The target is a transglycosylase SLT domain-containing protein from Polyangiaceae.

Target sequence: MDSIIAWAVGIMIAWAPPGTSHIKDAVETPEDGRARYHEIARAAAKVAYDPELKPLFGGPRGRAETMALLLSIAYFESGYRRDVDLGLGKLARGSGVDSCLLQIRVGAGKTREGWSHEDLVSDREKCFRSGLALIRRSFGACRKQEARDRLSAYTRGRCIVNDKHSRARIGRAQNVPRAPMADEAVLASMQGGKVKPAPRTAPATAAGNDS

Starting minibinder: MKLTPEQRAEFKEAFAAYKEELRKEGNDGNDDIEVEDAFEFFIIGLHKKLGPPLPPDVEAELLRLAREQ

Co-folded model of the target and the binder:
């Protein structure tokens, strides 16, 4: 699992080098920013690899692709800025009702999950869980669109053919380096639950994550 | 803030038209979208057009009206 987090941190640094913001509440050293990116990646991994949640994509790398999309949307919404991540100052709230790295809309005081702005900026997992749920709802609402356009309800409030916002976010996520494979038992231990991995039958030298 | 009867009727008509638009663009054999999902996306689209967010009490009232349909 440390390899998945390291892979994600590498992606985040490539997209938004830490320690480069001039916004007062977002200023941090590159070293502090890299450590903060690690915690962001850890939270995204806990959500994308939660065994109680279905990944957004099928196949053996479907959870890694889900994680990459979460990080891509967070990049477009916040640039991983420290002030947005921690809820510091008024620039952190976008138009005034947006919250946390994914700029989750907190209408009427709470998300559909029942989370306030304070909940979302104090617990990155809640930010990513709320975002994943909204993405899934957009994919469902726009299920007849090409896969690259299925975020258009999320980004624009309606299903749009050739939606540049949807395609930018999905396209960036699709262009990441190939994720390392993760063992199911290791992933389950990150969720704090006990999950017996499926038995693997392989030649002695080929017992690994590639089946 | 209290919505007038005219504002309530305008919302109901606009939201009904929006749900139909969303159904057409989704265009599959399942026509039923959850009211809360449709409302959430309707408000996202409205916010993009208007700029300032709706007051929370107004948004809560609109959600109540959406559920009555």
């Amino acid at each position: 699992m440390d390899s998945i987090i390291a892979w994600a941190v590498g992606i985040m640094i490539a997209w938004a080098p830490p320690g480069t913001s001039h916004i007062k509440d977002a200023v941090e050293t590159p070293e502090d920013g890299r450590a903060r990116y690690h915690e962001i990646a850890r939270a995204a991994a806990k959500v994308a690899y939660d065994p109680e949640l279905k990944p957004l994509f099928g196949g053996p790398r479907g959870r890694a692709e889900t994680m990459a999309l979460l990080l891509s949307i967070a990049y477009f919404e916040s640039g991983y800025r420290r002030d947005v991540d921690l809820g510091l100052g008024k620039l952190a709230r976008g138009s005034g009702v947006d919250s946390c790295l994914l700029q989750i809309r907190v209408g009427a005081g709470k998300t559909r999950e029942g989370w306030s702005h304070e909940d979302l900026v104090s617990d990155r997992e809640k930010c990513f869980r709320s975002g994943l749920a909204l993405i899934r709802r957009s994919f469902g609402a726009c299920r007849k669109q090409e896969a690259r356009d299925r975020l258009s309800a999320y980004t624009r409030g309606r299903c749009i053919v050739n939606d540049k916002h949807s395609r930018a976010r999905i396209g960036r996520a699709q262009n990441v380096p190939r994720a390392p494979m993760a063992d199911e038992a290791v992933l389950a231990s990150m969720q704090g639950g006990k999950v017996k991995p499926a038995p693997r039958t392989a030649p002695a030298t080929a017992a690994g994550n590639d089946s | 803030m209290k919505l007038t009867p005219e504002q309530r009727a305008e919302f109901k008509e606009a939201f009904a038209a929006y749900k139909e638009e969303l159904r057409k663009e989704g265009n599959d054999g399942n026509d039923d979208i959850e009211v809360e999902d449709a409302f959430e996306f309707f408000i996202i689209g409205l916010h993009k057009k208007l700029g300032p967010p709706l007051p929370p009490d107004v948004e809560a009232e609109l959600l109540r009206l959406a559920r009555e349909q």

All structures and binding effects described here are inferred by computation rather than observed.

The first step makes G26D in binder helix 1 and P53L in a loop, a pair predicted to be detrimental to binding relative to the starting design, the initial reference. Neither design docks reliably, so contacts cannot explain this, although replacing glycine and proline alters backbone preferences.

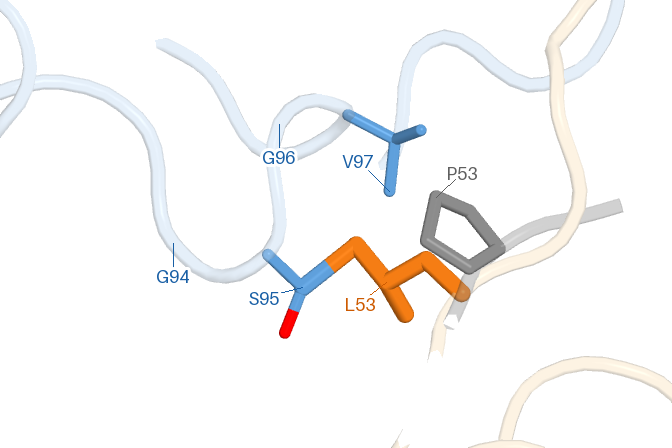
P53L is shown near target Ser95 and Val97, with the old side chain gray, the new one orange and target residues blue. These views use one predicted model apiece and draw its polar contacts as dashes; the text goes by what most predictions agree on, which may be fewer bonds.

Following I43D and P53L, the binder is expected to bind less tightly than the reference. Its placement remains uncertain. Aspartate puts a charge at a hydrophobic position in helix 2 and may destabilize the helix.

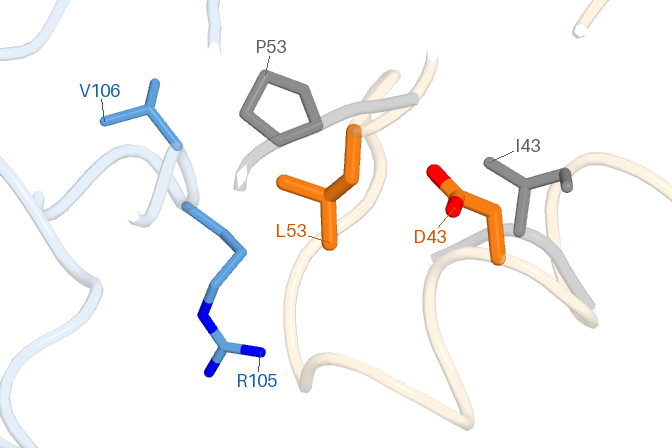
P53L and I43D are shown with target Arg105 and Val106, the old binder superposed on the new pose.

Predicted affinity decreases after E25V and E59W. Both edits trade a carboxylate for a hydrophobic side chain, in helices 1 and 3 respectively, but no dependable complex shows what is lost.

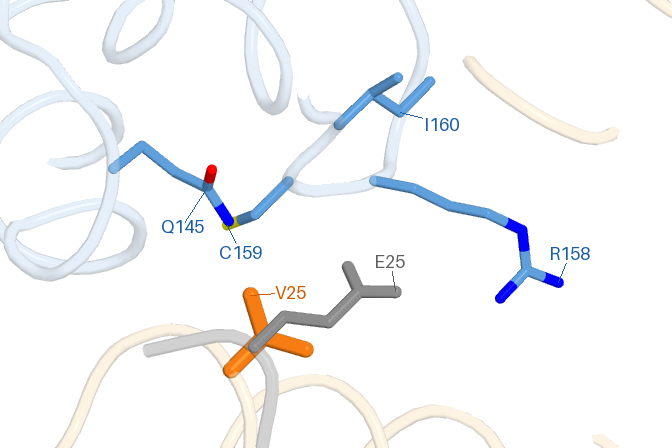
E25V is shown with target Gln145, Arg158 and Cys159.

P56F and A60L, both in helix 3, are computed to be detrimental. They add hydrophobic bulk, and the binding geometry stays unresolved.

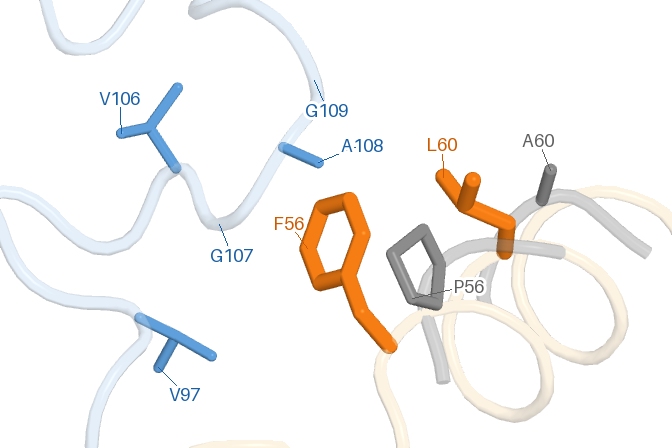
P56F and A60L are shown with target Val97, Gly107 and Ala108.

With F41P and K48R, the binder is predicted to bind less tightly. No contacts can be trusted, but proline lacks a backbone amide hydrogen and plausibly disrupts helix 2, whereas arginine preserves the charge of lysine.

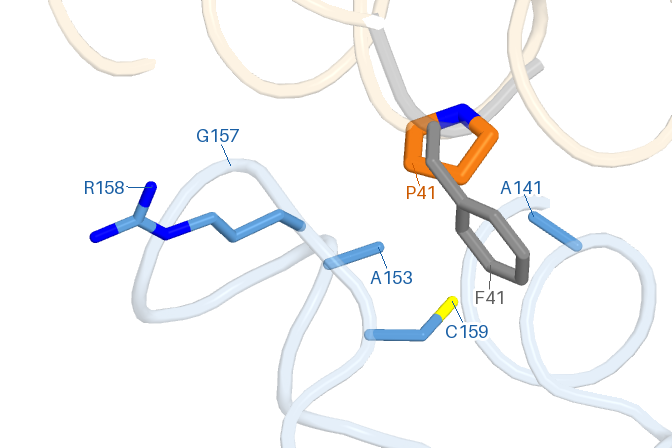
F41P is shown with target Ala141, Ala153 and Gly157, the old binder superposed on the new pose.

Modelled affinity is roughly maintained after I43V and H47K, and neither is kept. Shortening one helix 2 side chain and making another positively charged leaves the docking uncertain.

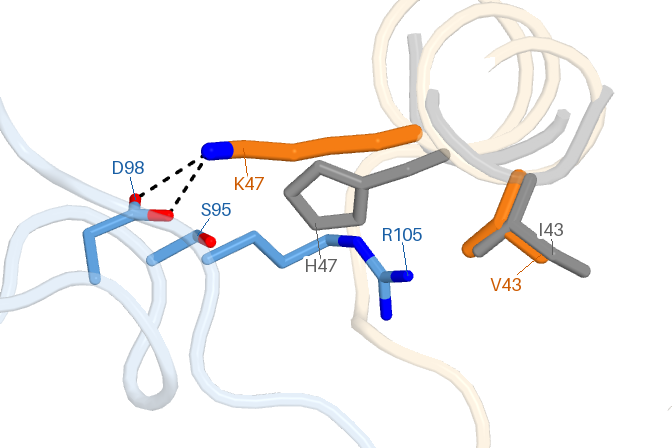
H47K and I43V are shown with target Ser95, Asp98 and Arg105.

Y18H and N30Y are predicted to be about neutral, so the reference stands. This variant can be placed on the target: binder His18, in helix 1, grazes target Gly157, while loop residue Tyr30 finds no lasting partner. Such marginal contact may add little.

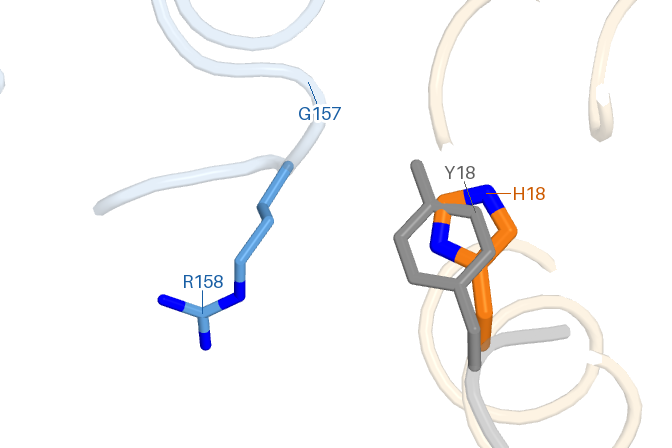
Y18H is shown with target Gly157 and Arg158.

Following F41N and P53Y, weaker binding is expected. Helix 2 exchanges an aromatic ring for a small polar amide and a loop loses its rigid proline, but without a reliable pose the cause is unclear.

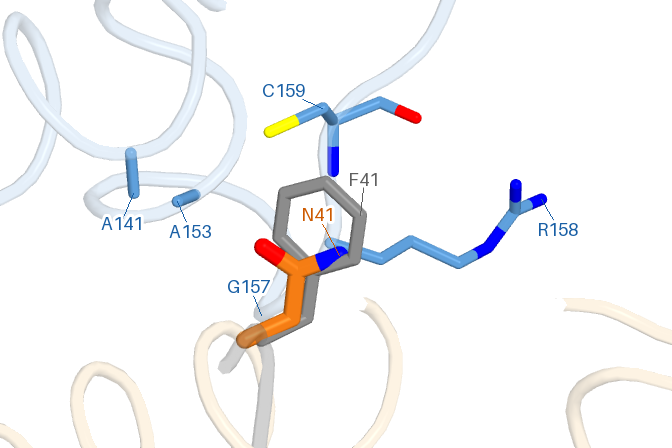
F41N is shown with target Ala141, Ala153 and Gly157, the old binder superposed on the new pose.

Computed affinity decreases with D28N and E40M. The binder loses a negative charge from a loop and another from helix 2, which might reduce attraction to basic target residues, though its orientation is undetermined.

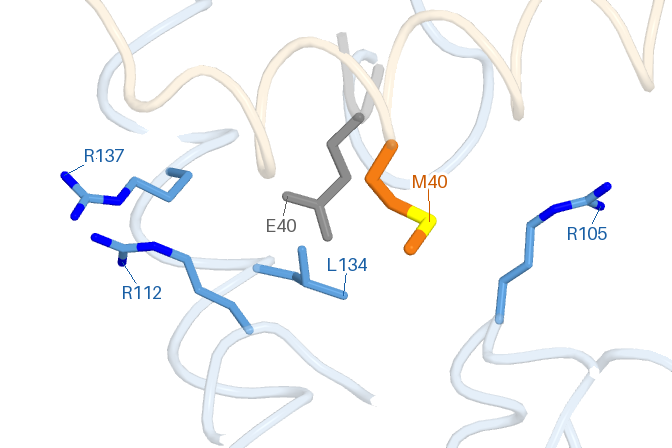
E40M is shown with target Arg112, Leu134 and Arg137.

Y18F and N30D are predicted to be beneficial, and this design becomes the reference. The binder now adopts a defined pose, with Phe18 lightly touching target Gly157 and Arg158 and Asp30 making no persistent contact. Removing a hydroxyl and adding an acid may suit an arginine-rich surface, but these sparse contacts do not establish which edit matters.

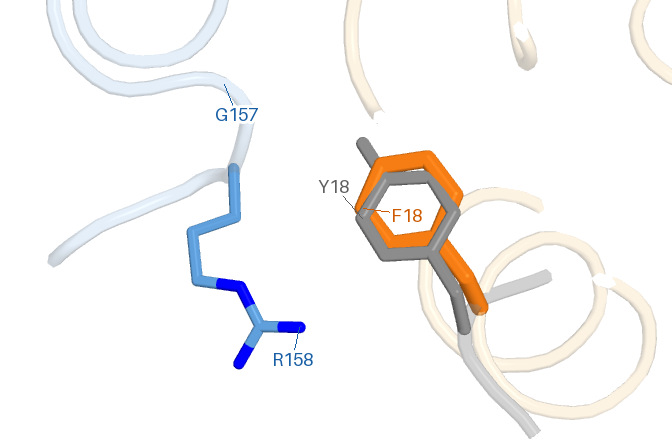
Y18F is shown with target Gly157 and Arg158.

After F18Y and P53K, the binder is expected to bind less tightly than the new reference. Previously, binder Phe18 skimmed target Gly157 and Arg158, and Pro53 rested against target Val97; now the pose is uncertain. The restored hydroxyl, a flexible charged lysine beside valine, or both could be responsible.

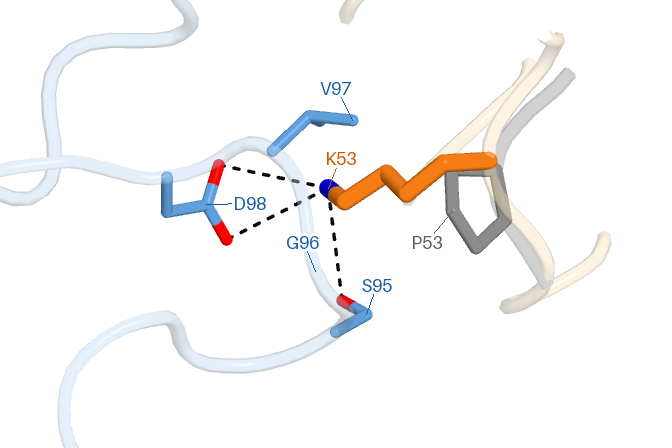
P53K is shown with target Ser95, Val97 and Asp98.

Predicted affinity is essentially maintained following L22I and K24Y, which are not carried forward. Binder Ile22 keeps leucine's glancing contacts with target Ala141 and Cys159 and also brushes Gly157 and Arg158. Position 24 loses its backbone hydrogen bond to target Lys144, and binder Glu25 loses a hydrogen bond to target Gln145 and packing against Cys159. In exchange, binder Gly26 bonds to the Lys144 backbone and binder Asp31 forms a salt bridge with target Arg143. Gains and losses appear to cancel.

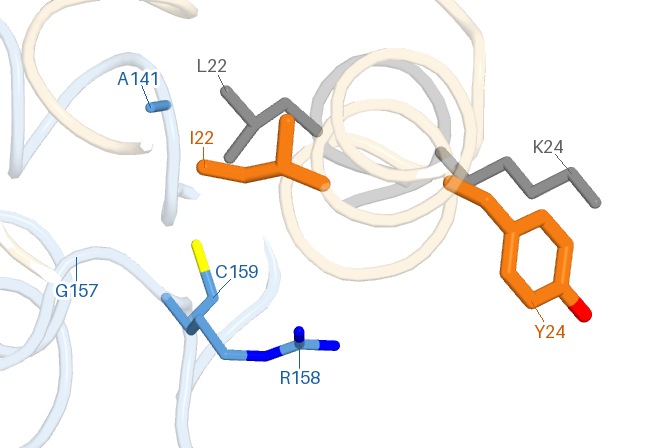
L22I and K24Y are shown with target Ala141, Gly157, Arg158 and Cys159.

E25R and E59F are computed to be strongly detrimental. In the reference, binder Glu25 hydrogen-bonds to target Gln145 and the Lys144 backbone and lies against Cys159, while binder Glu59 pairs with target Arg105 and contacts Gly107. The variant no longer docks reliably. Reversing one charge and removing another probably suits this basic surface poorly, in keeping with the earlier loss of both glutamates.

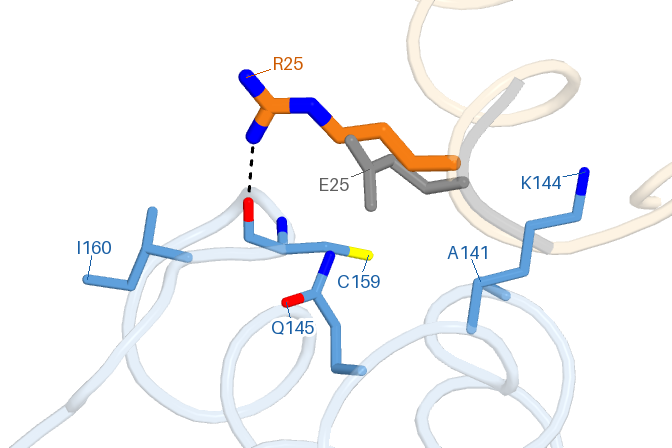
E25R is shown with target Lys144, Gln145 and Cys159.

Following I43M and G51H, the binder is predicted to bind more tightly, and both edits enter the reference. Binder Met43 lies against target Arg105, as isoleucine did, and loop position 51 has no stable target contact before or after. Flexible methionine may fit the arginine's aliphatic stem better, but the contacts alone do not explain the gain.

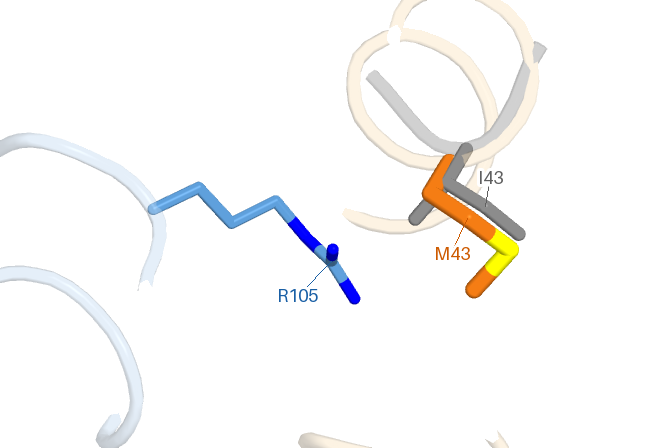
I43M is shown with target Arg105.

Modelled affinity falls sharply after N27R and I44T. Binder Asn27 only grazed target Lys144, whereas Arg27 brings a positive charge close to target Arg143. Binder Ile44 packed against target Leu134, Arg156 and Gly157, of which the smaller, polar threonine retains only Gly157. Nearby, binder Phe41 loses Leu134, and binder Glu40 trades its salt bridges with target Arg112 and Arg137 for pairing with Arg105. Repulsion and poorer hydrophobic packing may both contribute.

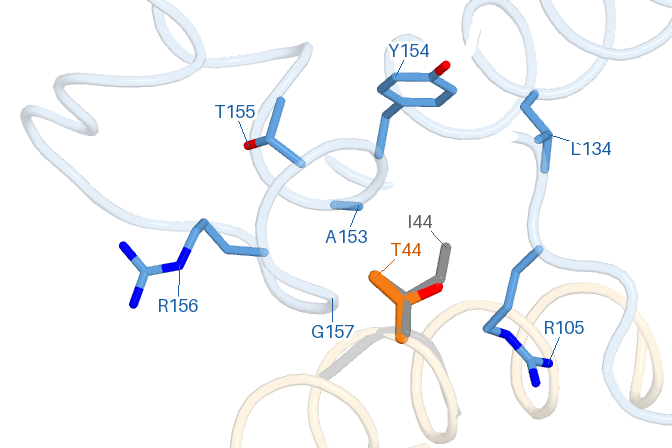
I44T is shown with target Leu134, Arg156 and Gly157.

D28G and E36D are predicted to be strongly beneficial and are carried forward. Locally, little changes: binder position 28 still brushes target Lys144, and the shorter Asp36 only grazes target Arg112, against which glutamate had packed. Elsewhere, binder Gly26 gains backbone-to-backbone hydrogen bonds with target Arg143 and Lys144, and binder Asp30 gains a salt bridge with Lys144. Hydrogen bonds from binder Lys24 to Lys144 and from Glu25 to target Gln145 are lost. Glycine may free the loop to settle more favorably, although its effect cannot be separated from that of E36D.

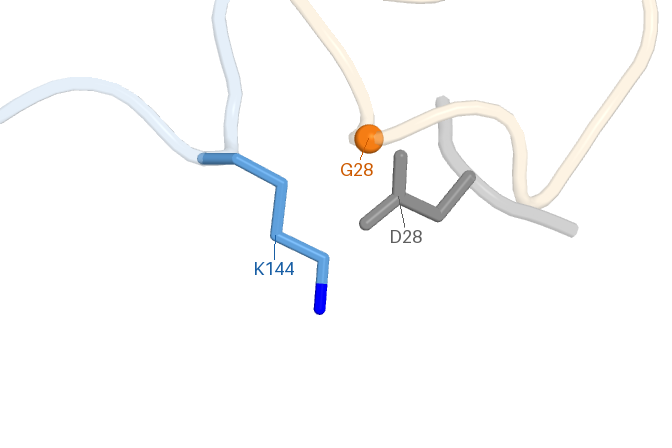
D28G is shown with target Lys144.

With F18D and G45D, the binder is expected to bind far less tightly, and the reference is unchanged. Binder Phe18 had packed against target Arg158, and Gly45 had just reached target Arg156 and Gly157; the variant has no dependable pose. Despite the nearby arginines, the acids may cost aromatic packing at position 18 and crowd the close approach at position 45.

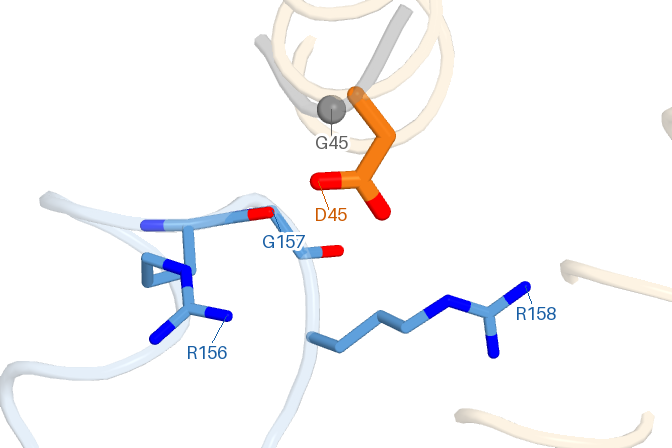
G45D is shown with target Arg156, Gly157 and Arg158, the variant superposed on the reference pose.

The best design overall carries Y18F, D28G, N30D, E36D, I43M and G51H. It is predicted to bind far better than the starting design, through a confidently modelled interface.

Final sequence: MKLTPEQRAEFKEAFAAFKEELRKEGNGGDDDIEVDDAFEFFMIGLHKKLHPPLPPDVEAELLRLAREQ

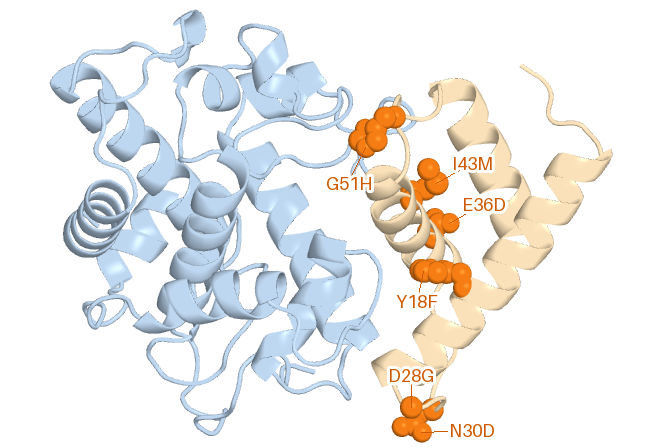
The final complex is shown with the target pale blue, the binder pale orange and side chains that differ from the start as orange spheres.

For this target, the predictions favor a hydrophobic center surrounded by well-placed acids. In binder helix 2, aromatic Phe41 packs against target Leu134, Arg137, Ser138, Ala141, Ala153 and Gly157, and aliphatic Ile44 against Leu134, Arg156 and Gly157. Around them, binder carboxylates meet target bases: Asp37 and Glu40 with Arg112 and Arg137, Glu21 and Glu25 with Arg158, Asp30 with Lys144, Asp31 with Arg143, and Glu59 with Arg105.

The target's arginines also offer packing surfaces, Arg158 for binder Phe18, Arg143 for Asn27, and Arg105 for Met43 and His47, the last of which hydrogen-bonds to target Ser95. Binder Pro53 and Pro56 supply compact nonpolar contacts with target Val97 and Ala108, respectively. The favored design has glycine at positions 26 and 28, where flexibility probably helps Gly26 pair with the target backbone.

Because every step pairs two edits, individual effects remain inferences. With that caveat, the predictions disfavor positive charge at binder positions 25 and 27, loss of the acids at 25, 40 and 59, polar or helix-breaking replacements for Phe41 and Ile44, and replacement of Pro53. Nor do they reward negative charge everywhere, since variants with aspartate at 18, 26, 43 or 45 all fare worse.